An antibody meeting the DUF1292 domain-containing protein from Ezakiella faces a mixed surface, where helix, strand and loop bring greasy and charged side chains close together. The chemical problem is to cover the nonpolar ones without stripping water from a charge and leaving it unpaired.

Target: MPESLAVFNESGEATNYLVQARFDLNGQEYIAISSAEDLSDELLFLRVEIDGSGNTIYTEPFPMETRKLEEKYKSIKKLLN

Starting antibody Fv: VH: EVQLVESGGGLVQPGGSLRLSCAASGFDLEFFNMHWVRQAPGKGLEWVAYISDDGDSTSYADSVKGRFTISADTSKNTAYLQMNSLRAEDTAVYYCARLFFIVLGGLVDHYWGQGTLVTVSS VL: DIQMTQSPSSLSASVGDRVTITCRASQSNRDNLAWYQQKPGKAPKLLIYSTSNLASGVPSRFSGSRSGTDFTLTISSLQPEDFATYYCQQRFLYTVTFGQGTKVEIK

Modelled complex:
């Protein structure tokens, strides 16, 4: 079963994402996700962080990180294929 | 095709030093974090050290802090574990590993070396 | 700091038995727990990643699941080649933690 992540909007509706990759960039953990519910091949990247209570949270990367994340993902994908 | 090969293990006296090497092939070390994991004879797995893909972040188990140093040389595609002030309880098989982090279309990326034995004894 | 409490420490079972091994994590919100199989004299082999996903080449009799802080490895019908020691593993920040291990012996 593929790893999935539910993201809730303000009205409590969930959009399900498939975790396509989990990897590090410069020591920080990230996931690459895509919608489970539409046909888009668009990938989104989220930082994986631990809050003060020890819970895993997912946050939006800084804009400067996005280009590096795309480059890292492409490099890893090439190396694994 | 992907391989991790540990070397540098052997017999050393308490208080001595030893440097382990982990030669990587089939991939570029600079794209992955690396770990050392040890296993004392007849015992369980114990994580020892971590180095980030860029080499700037390191982390150590409390049992080895201040005595062991993990490093990487991307030009030689090799990671290292420098072990100082060795003790009898450091006796173990030492593995280098890329621990699980990459899931891509159902492709799982993890690799362990075959290990190198370190014996600390008079 | 994640503490992993793995149980049982050992078990004996017959070929064909259903075997269940549990790992309790001190923190419950991560779906990144892995299960490893280790045979004597060999490096650990990944069985399950991200709590419930089978690694490539792993027989379908192996499965992983989660209920709260309890993670479970199940072997639905034990085979002679499944005699081994099993470890759970989780990453927390910059550290990795292994469970204590479960030795599975075939009667």
């Amino acid at each position: 079963m593929p790893e999935s992540l539910a993201v809730f909007n303000e009205s409590g509706e969930a959009t399900n994402y498939l975790v396509q990759a989990r990897f590090d960039l410069n020591g920080q953990e990230y996931i690459a996700i895509s919608s489970a519910e539409d046909l888009s091949d668009e990938l989104l990247f989220l930082r994986v962080e631990i809050d003060g209570s020890g819970n895993t949270i997912y946050t939006e990367p800084f804009p400067m990180e996005t280009r590096k994340l795309e480059e890292k993902y492409k490099s890893i994908k090439k190396l694994l294929n | 095709e992907v391989q991790l090969v540990e070397s540098g293990g052997g017999l050393v006296q308490p208080g001595g030093s030893l440097r382990l090497s982990c030669a990587a092939s089939g991939f570029d070390l600079e794209f992955f974090n690396m770990h050392w994991v040890r296993q004392a004879p007849g015992k369980g797995l114990e994580w020892v050290a971590y180095i980030s893909d860029d080499g700037d972040s390191t982390s150590y188990a409390d049992s080895v802090k201040g005595r062991f140093t993990i490093s990487a040389d991307t030009s030689k595609n090799t990671a290292y574990l420098q072990m100082n002030s060795l003790r009898a309880e450091d006796t173990a098989v030492y593995y280098c590993a890329r621990l699980f982090f990459i899931v891509l279309g159902g492709l799982v990326d993890h690799y362990w070396g075959q290990g190198t034995l370190v014996t600390v004894s008079s | 700091d994640i503490q992993m409490t793995q149980s049982p420490s050992s078990l004996s079972a017959s070929v064909g038995d259903r075997v269940t091994i549990t790992c309790r994590a001190s923190q419950s919100n991560r779906d990144n727990l892995a299960w490893y199989q280790q045979k004597p004299g060999k490096a650990p082999k990944l069985l399950i990643y991200s709590t419930s996903n089978l690694a490539s080449g792993v027989p379908s009799r192996f499965s992983g699941s989660r209920s709260g802080t309890d993670f479970t490895l199940t072997i639905s019908s034990l085979q002679p080649e499944d005699f081994a020691t099993y470890y759970c593993q989780q990453r927390f920040l910059y550290t990795v933690t292994f469970g204590q291990g479960t030795k599975v012996e075939i009667k």

Structures and outcomes here are computed, not measured, and real binding may differ. HC and LC mark the antibody's heavy and light chains, each numbered sequentially; residues without either label belong to the target.

## Trial 1: HC 103 and LC 30

The starting design, our current lead, has no reliable placement on the target, so its residues have no known contacts. What do HC p.Val103Gly and LC p.Arg30Asp do?

Prediction: The pair is expected to reduce affinity. Placement stays uncertain, and the substitutions are dropped.

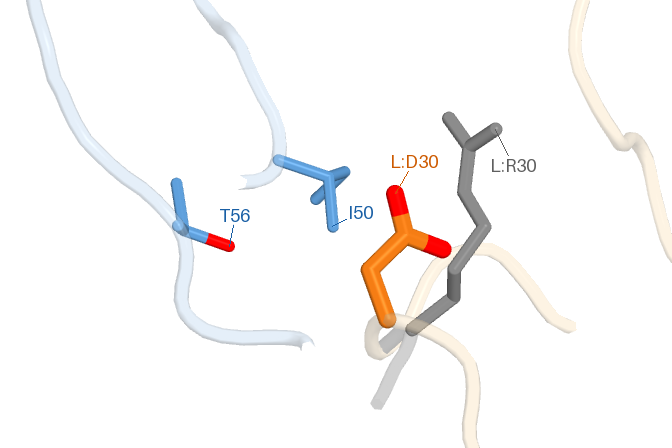
LC p.Arg30Asp with Ile50 and Thr56, the old binder overlaid on the new pose; close-ups show old side chains gray, new ones orange and target residues blue. Only one of the repeated predictions is pictured each time, with dashes for its possible hydrogen bonds; the text counts only contacts that most of the models share.

## Trial 2: LC 52

What if LC p.Ser52Tyr puts an aromatic ring in CDR-L2?

Prediction: Affinity is expected to fall. Neither version docks convincingly, so contacts offer no explanation.

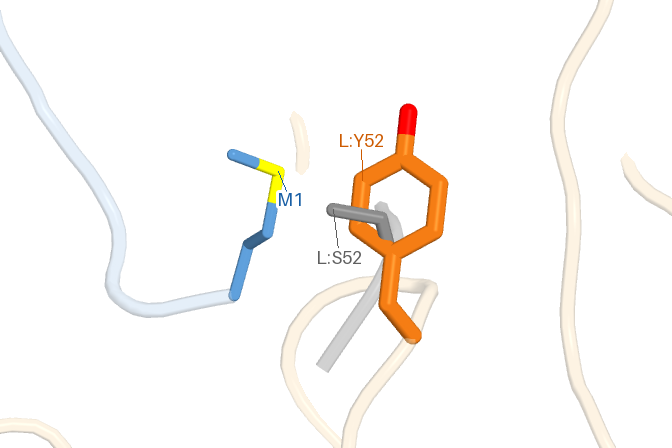
LC p.Ser52Tyr with Met1.

## Trial 3: Four loops

How do HC p.Ile102Met and LC p.Asn29Ile, p.Ser50Tyr and p.Tyr94Trp fare together?

Prediction: This more hydrophobic set is expected to reduce affinity, and the pose remains unresolved.

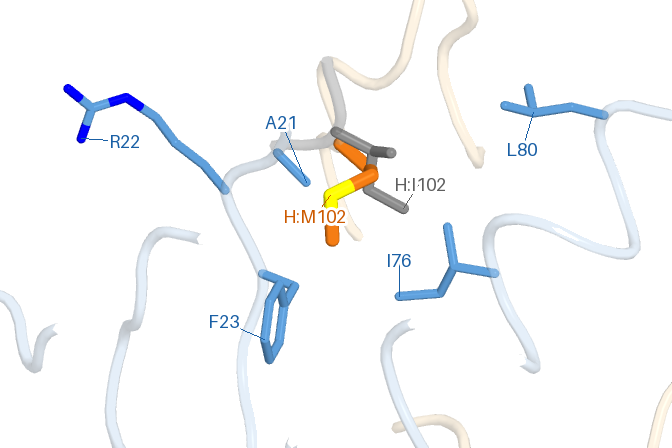
HC p.Ile102Met with Ala21, Arg22, Phe23, Ile76 and Leu80.

## Trial 4: Branched side chains

What about HC p.Leu104Thr and p.Leu107Val with LC p.Ser50Leu and p.Tyr94Ile?

Prediction: Lower affinity is expected. With four changes and no dependable structure, none can be singled out.

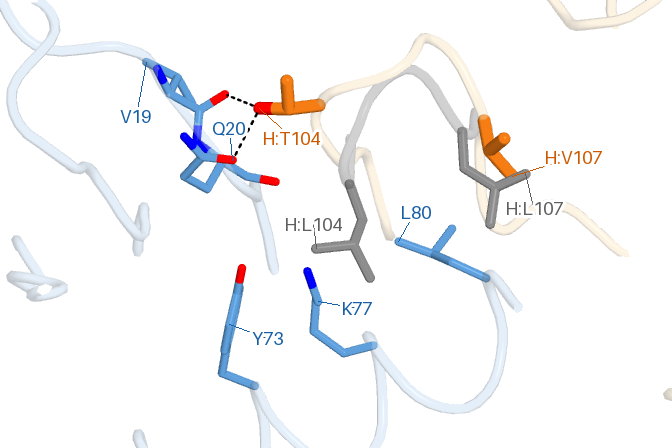
HC p.Leu104Thr and p.Leu107Val with Tyr73, Lys77 and Leu80.

## Trial 5: HC 104

What happens when HC p.Leu104Pro constrains the CDR-H3 backbone?

Prediction: Proline is expected to reduce affinity, again without a trustworthy pose. The starting design remains the current lead.

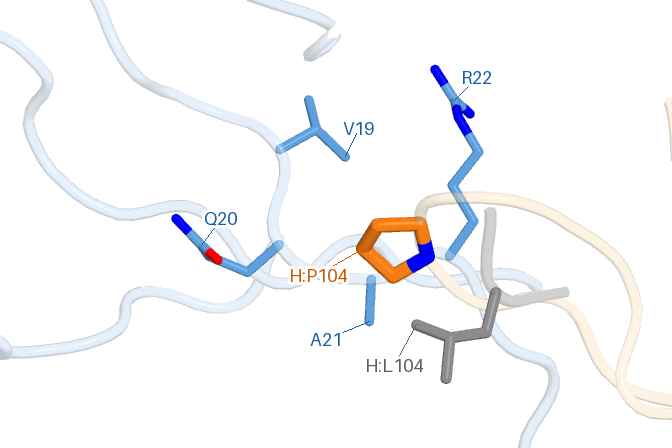
HC p.Leu104Pro with Val19 through Arg22, the old binder overlaid on the new pose.

## Trial 6: HC 53

HC p.Asp53Glu lengthens an acidic CDR-H2 side chain by one methylene. Does that matter?

Prediction: It is expected to enhance affinity, giving a new current lead with a well-defined pose. HC Glu53 forms a salt bridge with Lys72 and rests against Leu25. It also hydrogen bonds with Asn26, through contacts involving both residues' backbones. The extra reach probably lets the carboxylate meet the lysine while the loop stays seated.

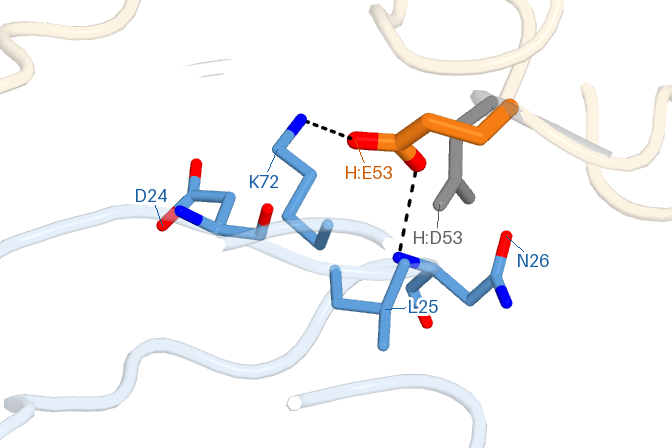
HC p.Asp53Glu with Asp24, Leu25, Asn26 and Lys72, the old binder overlaid on the new pose.

## Trial 7: HC 103

HC Val103 shares a backbone-to-backbone hydrogen bond with Arg22. What does HC p.Val103Asp change?

Prediction: Affinity is expected to stay about the same, and valine is kept. The bond survives, as suits a main-chain interaction, but no salt bridge to Arg22 appears. LC Arg91 loses its hydrogen bond to the Gly27 backbone.

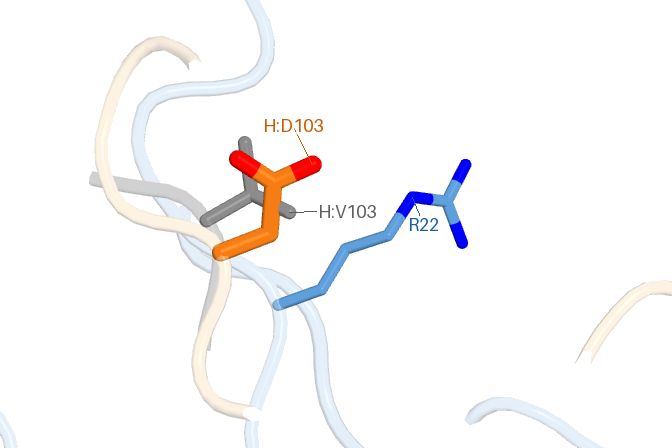
HC p.Val103Asp with Arg22.

## Trial 8: CDR-H1 and CDR-H3

HC Phe31 contacts Glu71 and Ser75, and its backbone bonds to Lys72. HC Phe32 covers Ile76 and Leu79, while HC Phe101 grazes Arg22 and HC Val103 bonds to it. What follows from HC p.Phe31Tyr, p.Phe32Thr, p.Phe101Glu and p.Val103Tyr?

Prediction: The combination is expected to reduce affinity sharply. The pose becomes unreliable. Removing the HC 32 ring or adding charge at HC 101 could contribute, though neither is isolated here.

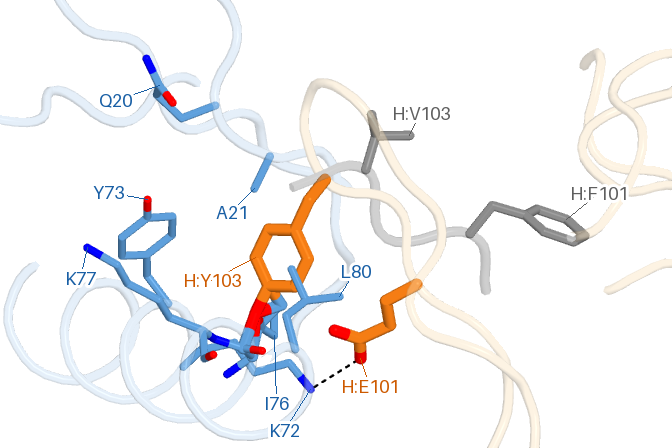
HC p.Val103Tyr and p.Phe101Glu with Gln20, Ala21, Tyr73, Ile76 and Leu80.

## Trial 9: Along CDR-H3

HC Ile102 touches Phe23 and Ile76, and HC Leu104 nestles among Ala21, Tyr73, Ile76, Lys77 and Leu80. HC Leu107 meets Leu80, and HC Asp109 meets Leu79. How does the loop take HC p.Ile102Tyr, p.Leu104Met, p.Leu107Phe and p.Asp109Tyr?

Prediction: A drop in affinity is expected. The antibody no longer docks convincingly, perhaps because three added rings crowd an already occupied surface.

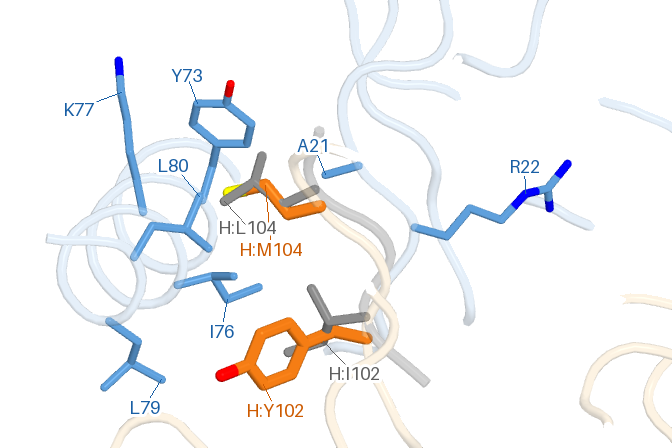
HC p.Leu104Met and p.Ile102Tyr with Ala21, Tyr73, Ile76 and Leu80.

## Trial 10: HC 57

HC Ser57 has no persistent contact with the target. Does HC p.Ser57Thr make a difference?

Prediction: Threonine is expected to enhance affinity and joins the current lead. It makes no lasting contact either, and the bond from LC Arg91 to Gly27 disappears, so the contacts leave this gain unexplained.

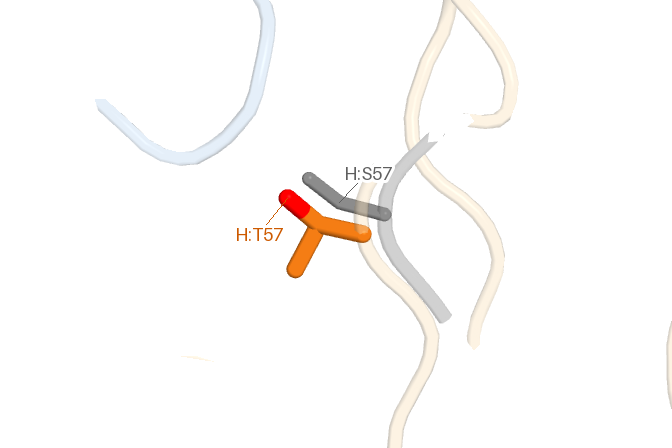
HC p.Ser57Thr, with no target residue close enough to draw.

## Trial 11: Aromatics on both chains

HC Phe31 lies against Glu71 and Ser75, and HC Leu104 against Tyr73, Ile76, Lys77 and Leu80. LC Asn32 and LC Leu93 lack steady partners. What do HC p.Phe31Tyr and p.Leu104Phe do alongside LC p.Asn32Tyr and p.Leu93Trp?

Prediction: Higher affinity is expected, and all four enter the current lead. LC Tyr32 now touches and hydrogen bonds to Glu29. Both HC positions keep their partners, LC Trp93 finds none, and HC Asp109 leaves Leu79. The new bond and a larger nonpolar surface at HC 104 may help, but the credit belongs to the group.

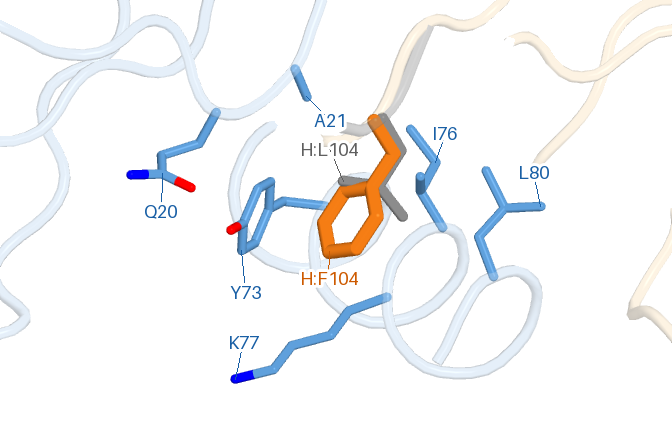
HC p.Leu104Phe with Tyr73, Ile76, Lys77 and Leu80.

## Trial 12: HC 52

HC Ser52 just brushes Asn26. What does HC p.Ser52Tyr do here?

Prediction: It is expected to reduce affinity greatly. The ring contacts Asn26 and Gly27, and LC Tyr32 gains a hydrogen bond to Arg22, but HC Val2 loses Leu79 and HC Tyr31 loses Glu71. The added bulk may lever the antibody away from the helix.

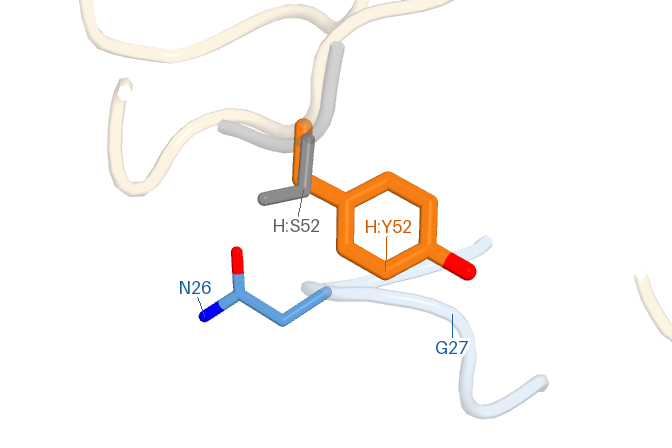
HC p.Ser52Tyr with Asn26 and Gly27.

## Trial 13: HC 53 and LC 29

HC Glu53 engages Leu25, Asn26 and Lys72, while LC Asn29 has no regular partner. What comes of HC p.Glu53Gly with LC p.Asn29Thr?

Prediction: A large loss of affinity is expected. The defined pose vanishes. Removing the glutamate is the likelier cause, given its salt bridge, although the two changes are tested together.

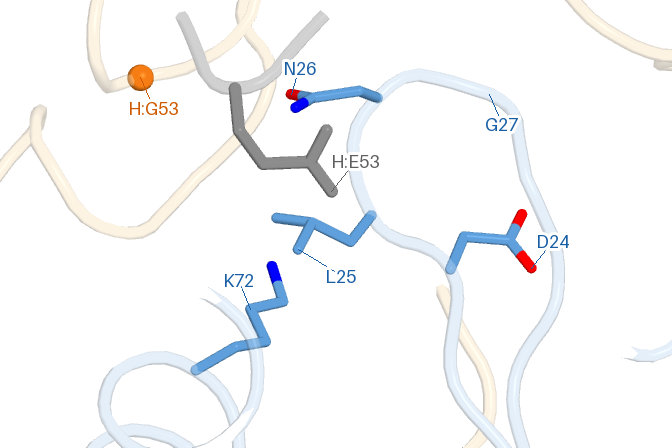
HC p.Glu53Gly with Leu25, Asn26 and Lys72.

## Trial 14: HC 32

HC Phe32 spans Ser75, Ile76 and Leu79. How does HC p.Phe32Ile compare?

Prediction: Isoleucine is expected to reduce affinity steeply, and placement becomes uncertain. Both residues are hydrophobic, so the ring's breadth and flat shape probably matter, which also fits the threonine in trial 8.

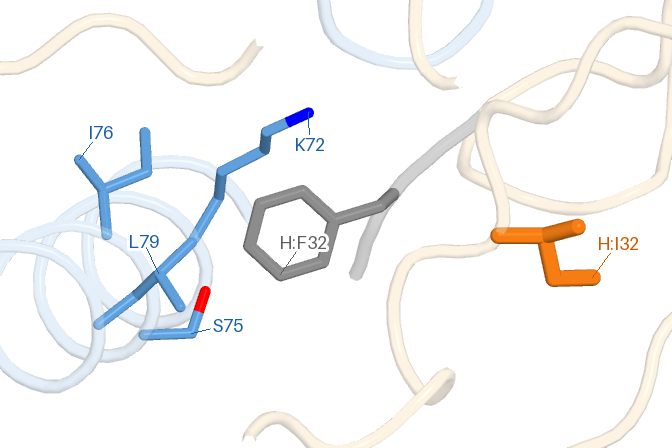
HC p.Phe32Ile with Ser75, Ile76 and Leu79, the variant overlaid on the earlier design's pose.

## Trial 15: HC 101 and LC 94

HC Phe101 skims Arg22 and Phe23, and LC Tyr94 leans on Gly27. What is the effect of HC p.Phe101Pro with LC p.Tyr94Thr?

Prediction: Together they are expected to enhance affinity, and both join the current lead. HC Pro101 only grazes Arg22, LC Thr94 only grazes Gly27, and HC Val2 loses Leu79. These thinner contacts do not explain the gain; proline might steady the loop, but it is not tested alone.

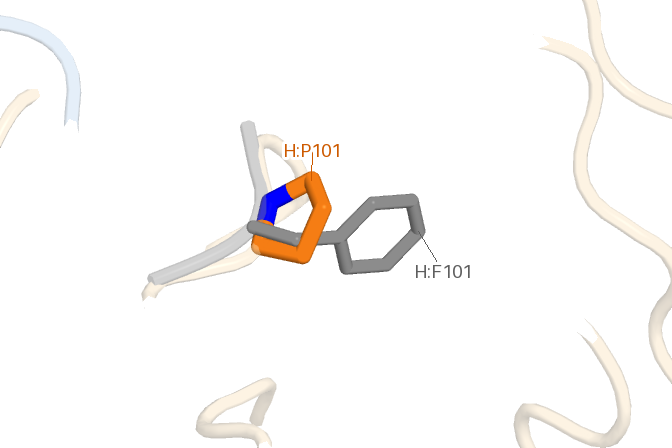
HC p.Phe101Pro, with no target residue close enough to draw.

## Trial 16: HC 52 again

HC Ser52 now sits against Asn26. What does HC p.Ser52Gly do?

Prediction: Little change in affinity is expected, so serine stays. Glycine makes only slight contact with Asn26, and HC Asp54 loses a hydrogen bond to it, while HC Tyr50 gains one to the Gly27 backbone. Set beside the tyrosine result, this suggests that small size matters more than the hydroxyl.

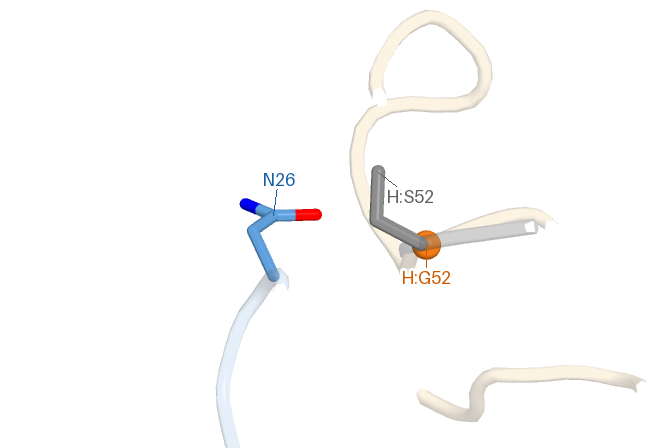
HC p.Ser52Gly with Asn26.

## Trial 17: HC 101

HC Pro101 lightly touches Arg22. What happens with HC p.Pro101Glu?

Prediction: Affinity is expected to fall substantially, and proline is retained. The glutamate lands near Asp24, where the like charges probably repel. HC Phe100 loses Asp24 and HC Phe104 loses Asn81, although HC Phe32 gains contact with Ile76.

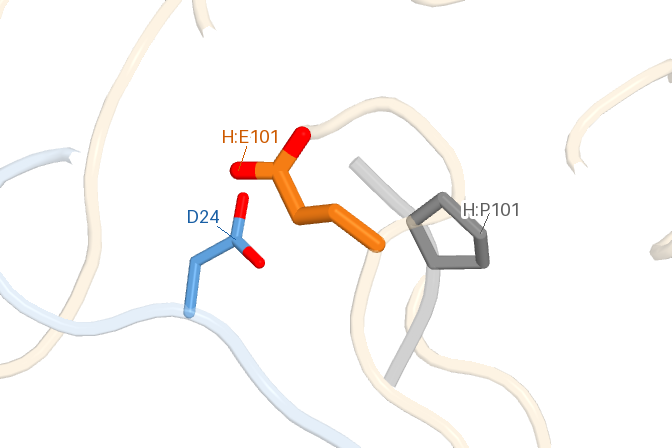
HC p.Pro101Glu with Asp24.

## What this target wants

The best design comes from trial 15, with a confidently modelled interface and far higher expected affinity than the start. It carries HC p.Phe31Tyr, p.Asp53Glu, p.Ser57Thr, p.Phe101Pro and p.Leu104Phe, plus LC p.Asn32Tyr, p.Leu93Trp and p.Tyr94Thr.

Final design: VH: EVQLVESGGGLVQPGGSLRLSCAASGFDLEYFNMHWVRQAPGKGLEWVAYISEDGDTTSYADSVKGRFTISADTSKNTAYLQMNSLRAEDTAVYYCARLFPIVFGGLVDHYWGQGTLVTVSS VL: DIQMTQSPSSLSASVGDRVTITCRASQSNRDYLAWYQQKPGKAPKLLIYSTSNLASGVPSRFSGSRSGTDFTLTISSLQPEDFATYYCQQRFWTTVTFGQGTKVEIK

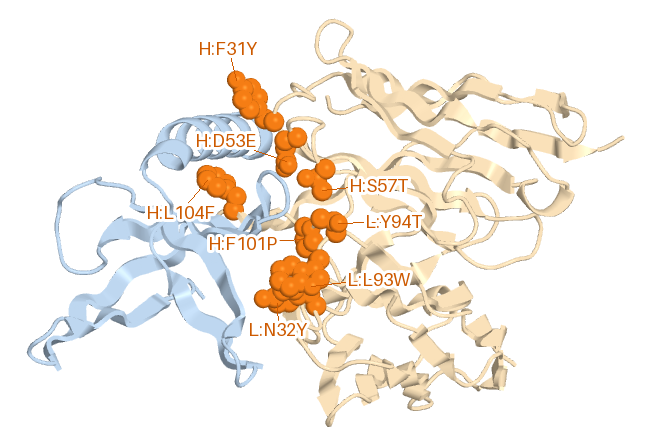
The final complex, with the target pale blue, the binder pale orange and side chains that differ from the start as orange spheres.

The predictions favor broad nonpolar cover of the helix: an aromatic ring at HC 32 over Ser75 and Leu79, HC Tyr31 beside it, HC Ile102 between Phe23 and Ile76, and a large hydrophobic residue at HC 104 against Tyr73, Ile76, Lys77 and Leu80. HC 103 holds Arg22 through its backbone and accepts valine or aspartate.

Around this core, they favor matched polar partners. Glutamate at HC 53 reaches Lys72 and, with HC Asp54, holds Asn26. LC Arg91 pairs with Asp24, while LC Arg30 and LC Tyr32 engage Glu29.

The models favor keeping HC 52 small and HC 101 uncharged. They argue against bulk beside Asn26, an acid next to Asp24, giving up the ring at HC 32, or shortening the glutamate at HC 53.